# Substitutions in a minibinder against a chorismate mutase domain-containing protein

The target is a bacterial chorismate mutase domain-containing protein.

Target sequence: MTLVDIKEQLELVDQQIIKLLEERMHICAGQNLDADEEIEMLSLWLEEAAEKGLDDAKMEKIAKFVIAMCRGTSE

Starting binder sequence: NPPTHKELAEEIKKNHPELLEKSFEEKVEMLKNGEISMYELVVIEALIIYDMSDEEIEEKKEEYVSKNPSLKKFITHLMRAAKHVAKKLKAQ

The two are predicted to dock like this:
């Protein structure tokens, strides 16, 4: 696999990630999620990261940003 | 960079042993207030369950759920993550 092929594959994956973030924002638009619901969401991210061998400290940072995107769309 | 699971476990045992003695409800409030991260909470619970059998861990989970029924999914995710981290710490 060439470097060009790798960069093309990463671009496709990044586009899917962005699409999923947009879909997530549409799902949570108009919802009033409280702290209990947000910690439940965050705990899922940590469990999945741990099980998949991903860096769960970094995943928590990513998850917090993703969850916070929803708070800015409550209107 | 954030500390590894091992580094954080050592720091908690050495410098913050009171976190191992706090009630679950106190730790949830700390999490909500930003005093601890979810990453830190997972390691704290991993230390609490470190020497427990699978049966004892399930009893601990049920105790947390009985006192906090609305947090059942959160507790389920948390305890599974903690069990995984405890396993990793033992393997080191």

All structures and binding effects here are computed predictions, not measurements.

## Step 1: Y39R

All told, the Y39R variant is predicted to bind the target far more strongly. Like the binder's original Tyr39, in helix 4, arginine rests against target Asp56 and Ala57 and makes a backbone hydrogen bond to target Glu60. It adds a salt bridge to Asp56, and this pairing of opposite charges probably drives the gain. The variant becomes the incumbent, the design on which further substitutions are made.

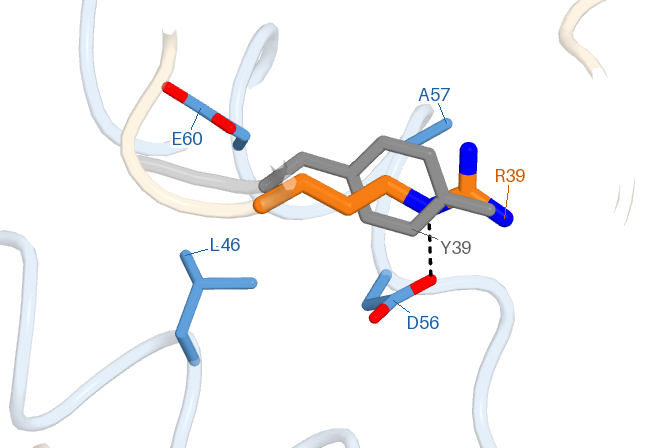
Y39R near target Leu46, Asp56, Ala57 and Glu60, with the old side chain gray, the new one orange and target residues blue. The close-ups each come from a single predicted structure, whose polar contacts are dashed; the text counts only contacts that most of the models share.

## Step 2: M38F and K73R

Judged against the incumbent, the M38F/K73R variant's predicted hold is looser. In binder helix 4, Met38 lies against target Ile39, Leu42, Ser43 and Leu46; the stiffer phenylalanine loses Ile39. Binder Arg73 gains a salt bridge to target Glu40, but other helix 6 contacts fall away. Neither substitution can be blamed alone.

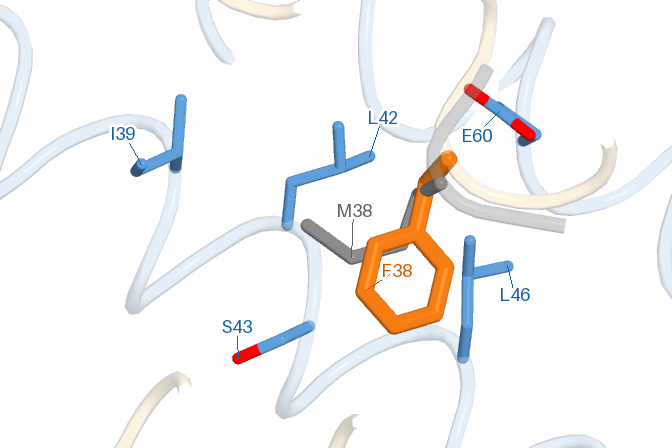
M38F beside target Ile39, Leu42, Ser43 and Leu46.

## Step 3: K32R and M38R

Computed for K32R with M38R: much weaker binding. The variant cannot be placed reliably on the target. Arginine preserves the charge with which binder Lys32 pairs with target Asp36, so the likelier culprit is the charge brought into the largely hydrophobic site of binder Met38.

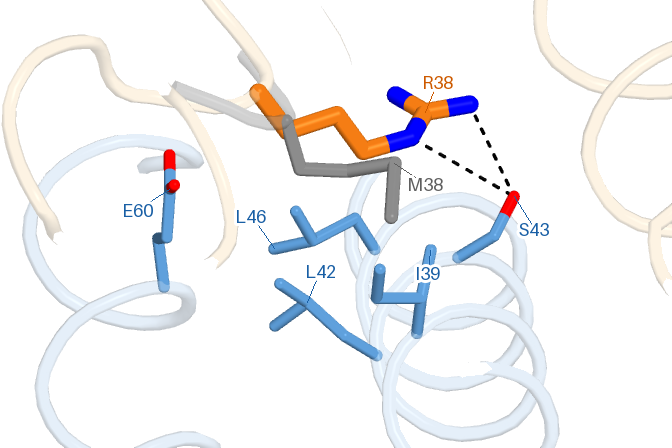
M38R with target Ile39, Leu42, Ser43 and Leu46.

## Step 4: F74S and A81N

Overall, the F74S/A81N variant is expected to bind more weakly. In binder helix 6, Phe74 covers target Ile39, Glu40 and Ser43, whereas serine offers only a hydrogen bond to the Glu40 backbone. Binder Asn81 merely grazes target Glu47, against which alanine sat. Lost packing plausibly outweighs the new bond.

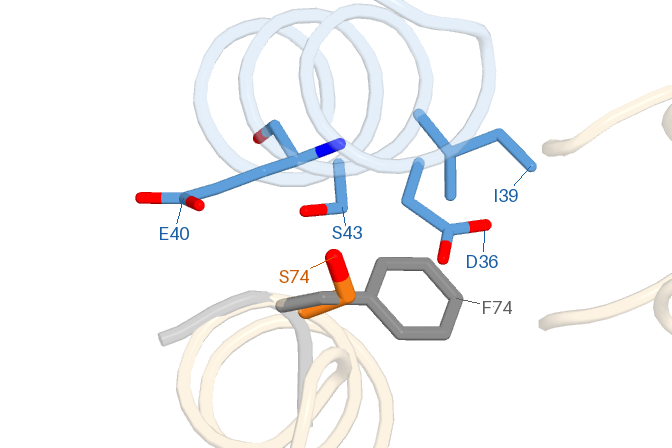
F74S near target Ile39, Glu40 and Ser43.

## Step 5: S66K

Against the incumbent, the S66K variant's modelled hold is neither appreciably firmer nor looser. Neither serine nor lysine at this site in binder helix 5 makes lasting contact with the target, and the substitution is not kept.

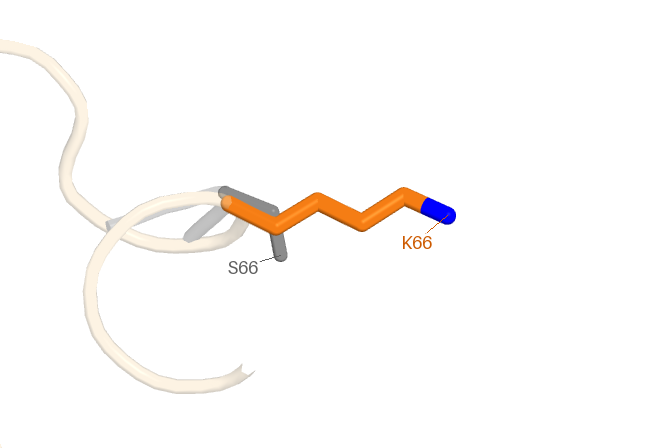
S66K, with no target residue near enough to draw.

## Step 6: K73H, F74W and H84Q

The prediction for K73H, F74W and H84Q together is much weaker binding. In the incumbent, Lys73 and Phe74 meet target Glu40, while binder His84 meets target Ala50 and Glu51. Tryptophan may overfill the phenylalanine site, but no dependable bound arrangement emerges to show the cause.

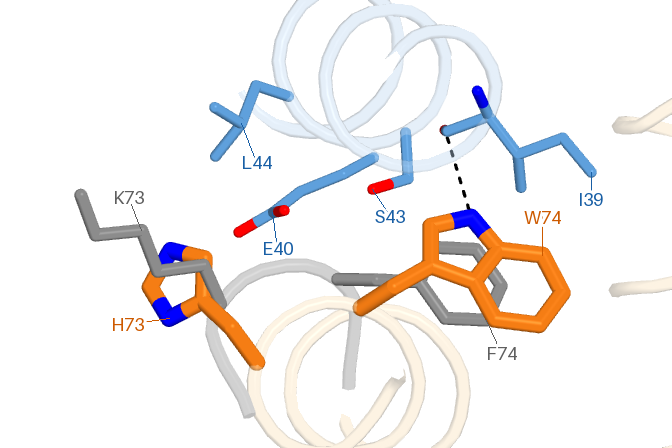
F74W and K73H with target Ile39, Glu40, Ser43 and Leu44.

## Step 7: M38K and H84Y

All told, the M38K/H84Y variant is predicted to bind far more weakly. Its position on the target is uncertain. As in step 3, a cation replaces binder Met38, suggesting that charge suits this site poorly, although H84Y may contribute.

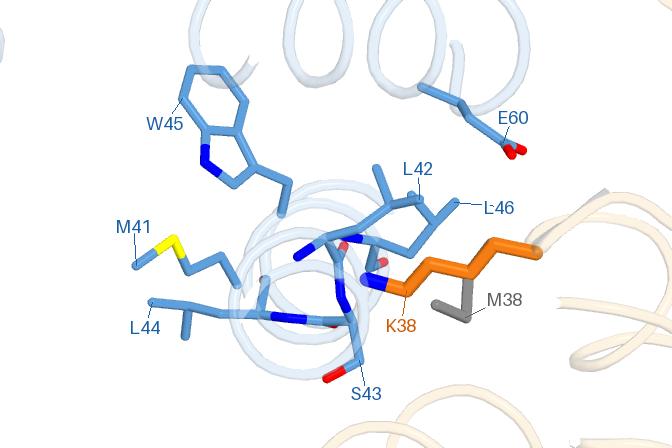
M38K, laid onto the earlier design's pose, with target Leu42, Ser43, Leu46 and Glu60.

## Step 8: P2D and L71K

Judged against the incumbent, the P2D/L71K variant's computed hold is firmer. Both positions lie in binder loops. Asp2 keeps proline's contact with target Ala57 and adds salt bridges to target Lys58 and Lys61, despite the like charge of target Asp55 nearby. Binder Lys71 forms a salt bridge with target Asp36, which leucine only touched. Either charge match may supply the gain, and both substitutions pass into the new incumbent.

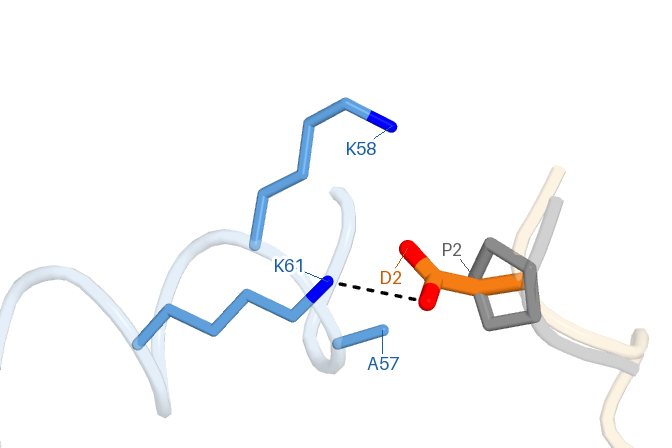
P2D near target Ala57, Lys58 and Lys61.

## Step 9: F74Y, H77Y and A81K

Computed for F74Y, H77Y and A81K: much weaker binding. Along binder helix 6, Tyr74 loses target Ser43, Tyr77 lacks histidine's hydrogen bond to target Glu47, and Lys81 only brushes target Asp56. Binder Met38 also leaves target Ile39 and Leu42, suggesting that the larger side chains jointly unseat the interface.

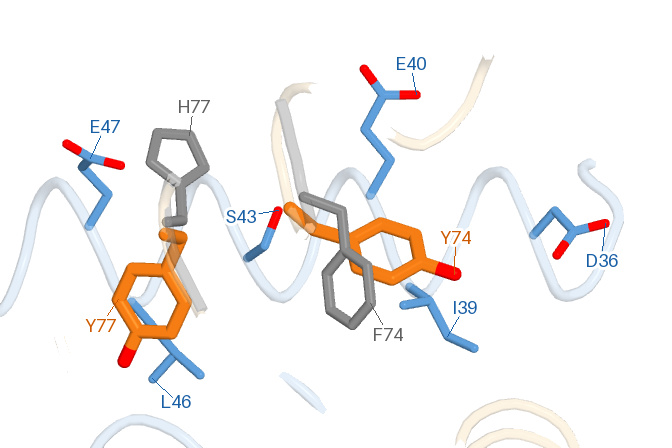
H77Y and F74Y near target Ile39, Glu40, Ser43 and Glu47, with the old binder laid onto the new pose.

## Step 10: H5I, R39Y and K71L

Taken together, H5I, R39Y and K71L are predicted to weaken binding greatly. The reversions at binder positions 39 and 71 remove salt bridges to target Asp56 and Asp36. In binder helix 1, isoleucine cannot reproduce the His5 hydrogen bond to target Asp56. These acids appear to need polar partners.

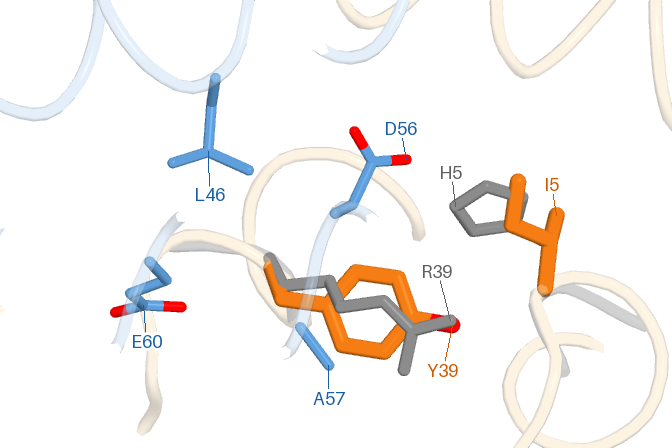
R39Y and H5I near target Asp56, Ala57 and Glu60.

## Step 11: D2E, K73R and H77F

Compared with the incumbent, the D2E/K73R/H77F variant has a looser modelled hold. Binder Glu2 keeps the salt bridge to target Lys61 but loses the one to Lys58. Binder Arg73 shifts from target Glu40 to Leu44, and binder Phe77 cannot hydrogen-bond to target Glu47. Any of these changes could contribute.

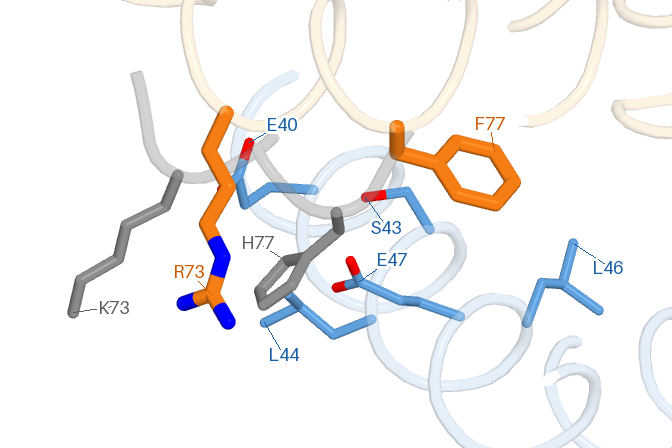
H77F and K73R near target Glu40, Ser43, Leu44 and Glu47.

## Step 12: P3K and A81Y

The computed result for P3K with A81Y is much weaker binding. Binder position 3, in a loop, has no stable target contact before or after. Binder Tyr81 trades target Glu47 for Leu46, Ala50 and a hydrogen bond to Asp56, while binder His84 loses target Ala50 and Glu51. The ring may gain its contacts at a neighbor's expense.

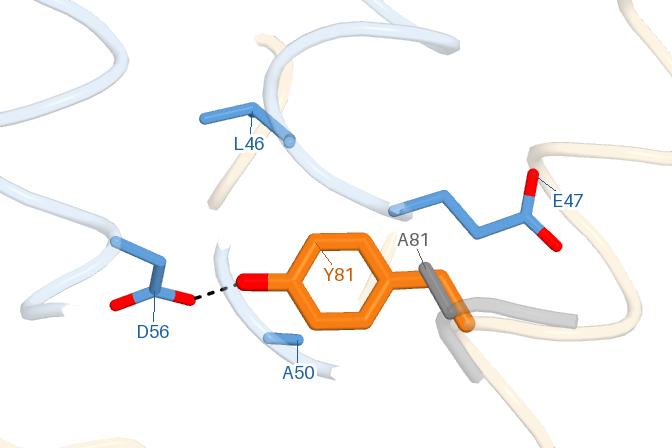
A81Y near target Leu46, Glu47, Ala50 and Asp56.

## Step 13: H5N and M38H

All told, the H5N/M38H variant is expected to bind far more weakly. Binder Asn5 still hydrogen-bonds to target Asp56, though without the packing, and binder His38 retains methionine's partners. Binder Lys32 loses packing against target Ala35 and Asp36. These modest changes hardly explain so large a drop; burying a polar imidazole at position 38 may be costly.

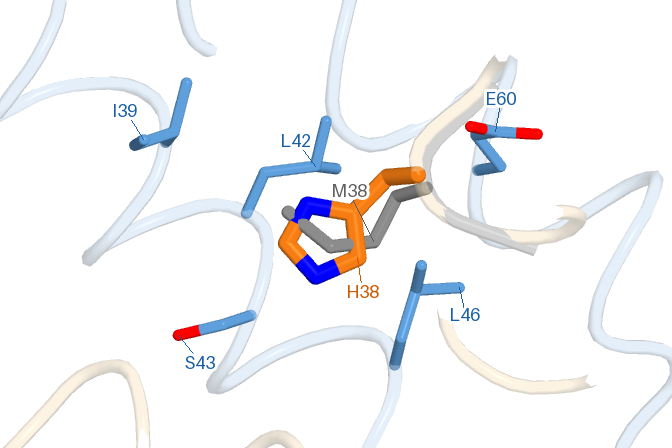
M38H beside target Ile39, Leu42, Ser43 and Leu46.

## Step 14: T76S

Judged against the incumbent, the T76S variant's predicted hold is about the same. Although binder position 76 belongs to helix 6, neither side chain steadily engages the target. Threonine stays.

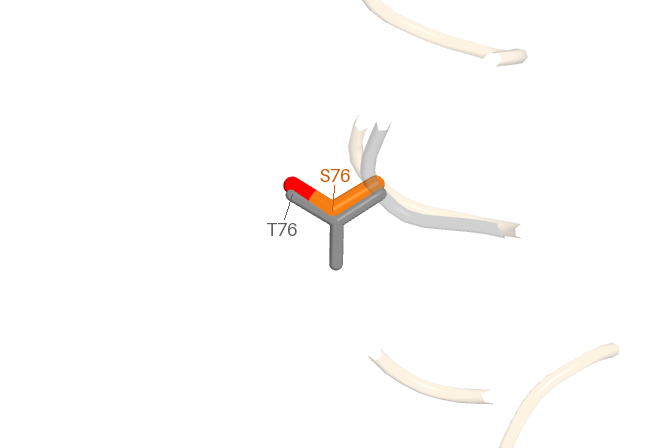
T76S, with no target residue within drawing range.

## Step 15: M38W

Computed for M38W: weaker binding. Binder Trp38 leans on target Ser43, Leu46 and Glu60 but gives up Ile39 and Leu42, and contacts from binder His5, Phe74 and Ala81 also lapse. Hydrophobicity alone seems insufficient, as the broad, rigid ring probably cannot follow the surface as flexible methionine does.

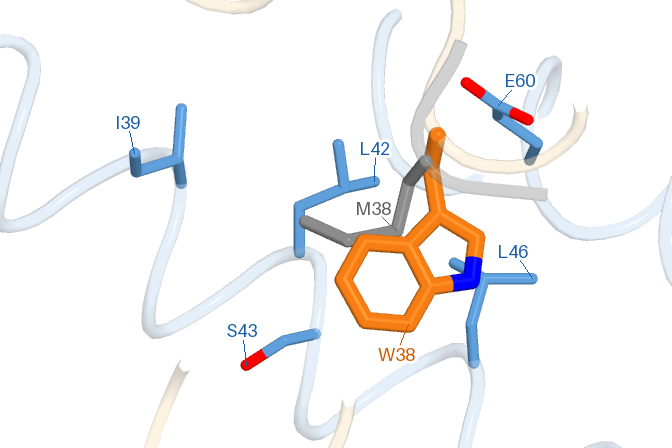
M38W beside target Ile39, Leu42, Leu46 and Glu60.

## Step 16: R39L and K73L

On balance, the R39L/K73L variant is predicted to bind more weakly. The binder's new leucines keep the packing against target Asp56, Ala57 and Glu40, but the salt bridge to Asp56 disappears. As in step 1, charge at binder position 39 seems to matter, though K73L may share the cost.

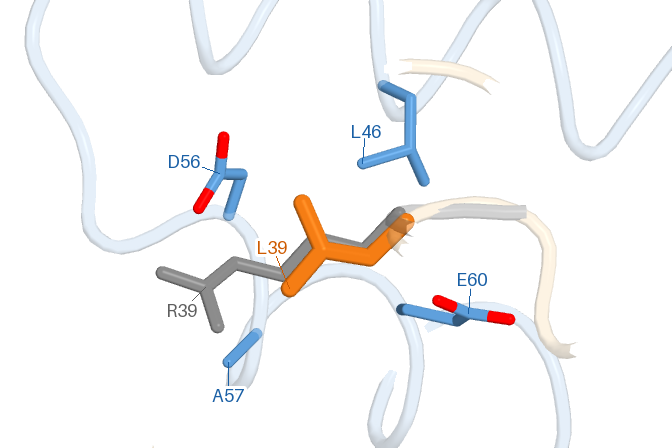
R39L near target Asp56, Ala57 and Glu60.

## Step 17: A81Y

Against the incumbent, the A81Y variant's computed hold is far looser. The contacts of step 12 recur: binder Tyr81 reaches target Asp56 but leaves Glu47, binder His84 parts from target Ala50 and Glu51, and binder His5 loses its packing against target Asp56. Tyrosine alone therefore suffices for the loss in this background, perhaps through crowding.

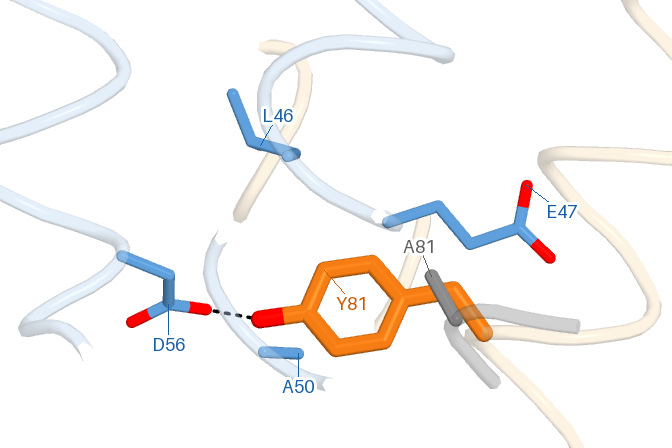
A81Y among target Leu46, Glu47, Ala50 and Asp56.

## Step 18: V42G, A81Y and A86L

Computed for V42G, A81Y and A86L: tighter binding. Binder Tyr81 again meets target Leu46, Ala50 and Asp56, but now retains Glu47. Binder His84 keeps its partners and adds a hydrogen bond to target Glu51, although binder His5, Lys32 and Met38 lose some packing.

Neither Gly42 in binder helix 4 nor Leu86 in helix 6 steadily touches the target, yet they are all that separates this variant from step 17. Removing the valine side chain may make room for the ring, or leucine may adjust helix 6; their roles are not isolated. All three substitutions are kept.

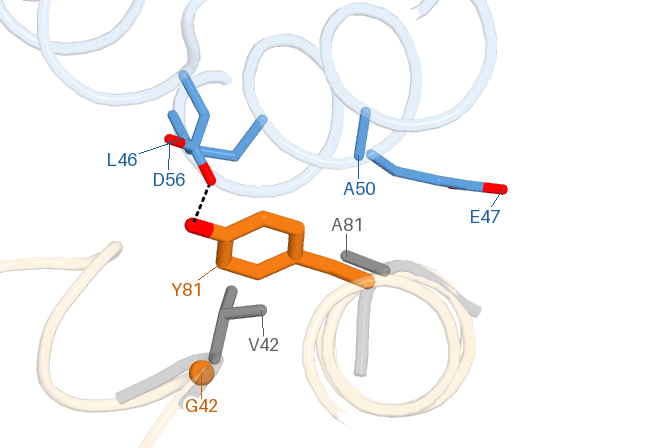
A81Y and V42G with target Leu46, Glu47, Ala50 and Asp56.

## What the target wants from a binder

The best design carries P2D, Y39R, V42G, L71K, A81Y and A86L. It is predicted to bind far more strongly than the start, through a confidently modelled interface.

Final binder sequence: NDPTHKELAEEIKKNHPELLEKSFEEKVEMLKNGEISMRELGVIEALIIYDMSDEEIEEKKEEYVSKNPSKKKFITHLMRYAKHVLKKLKAQ

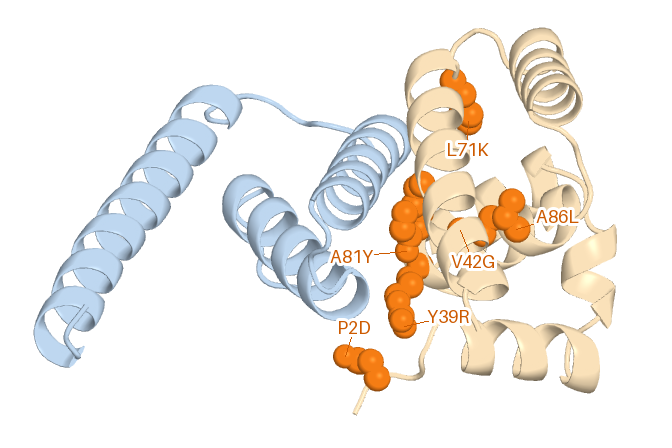
The final complex, with the target pale blue, the binder pale orange and side chains that differ from the start as orange spheres.

The predictions favor matching the target's charges: binder Arg39 against target Asp56, binder Lys32 and Lys71 against target Asp36, binder Arg80 against target Glu47, and binder Asp2 against target Lys58 and Lys61. Of these, only Arg39 is supported by a single substitution. Binder His5, His77 and His84 supply hydrogen bonds to target Asp56, Glu47 and Glu51, respectively.

Around target Ile39, Leu42, Ser43 and Leu46, the favored binder residues are nonpolar: flexible Met38 and aromatic Phe74. Every variant replacing either is predicted to bind more weakly, though most carry other substitutions too.

The predictions argue against charged or ring-bearing side chains at binder position 38, and against nonpolar replacements for the partners of target acids. At binder position 81 they favor tyrosine over alanine only in the company of V42G and A86L, so a large interface residue is best judged together with the binder framework that supports it.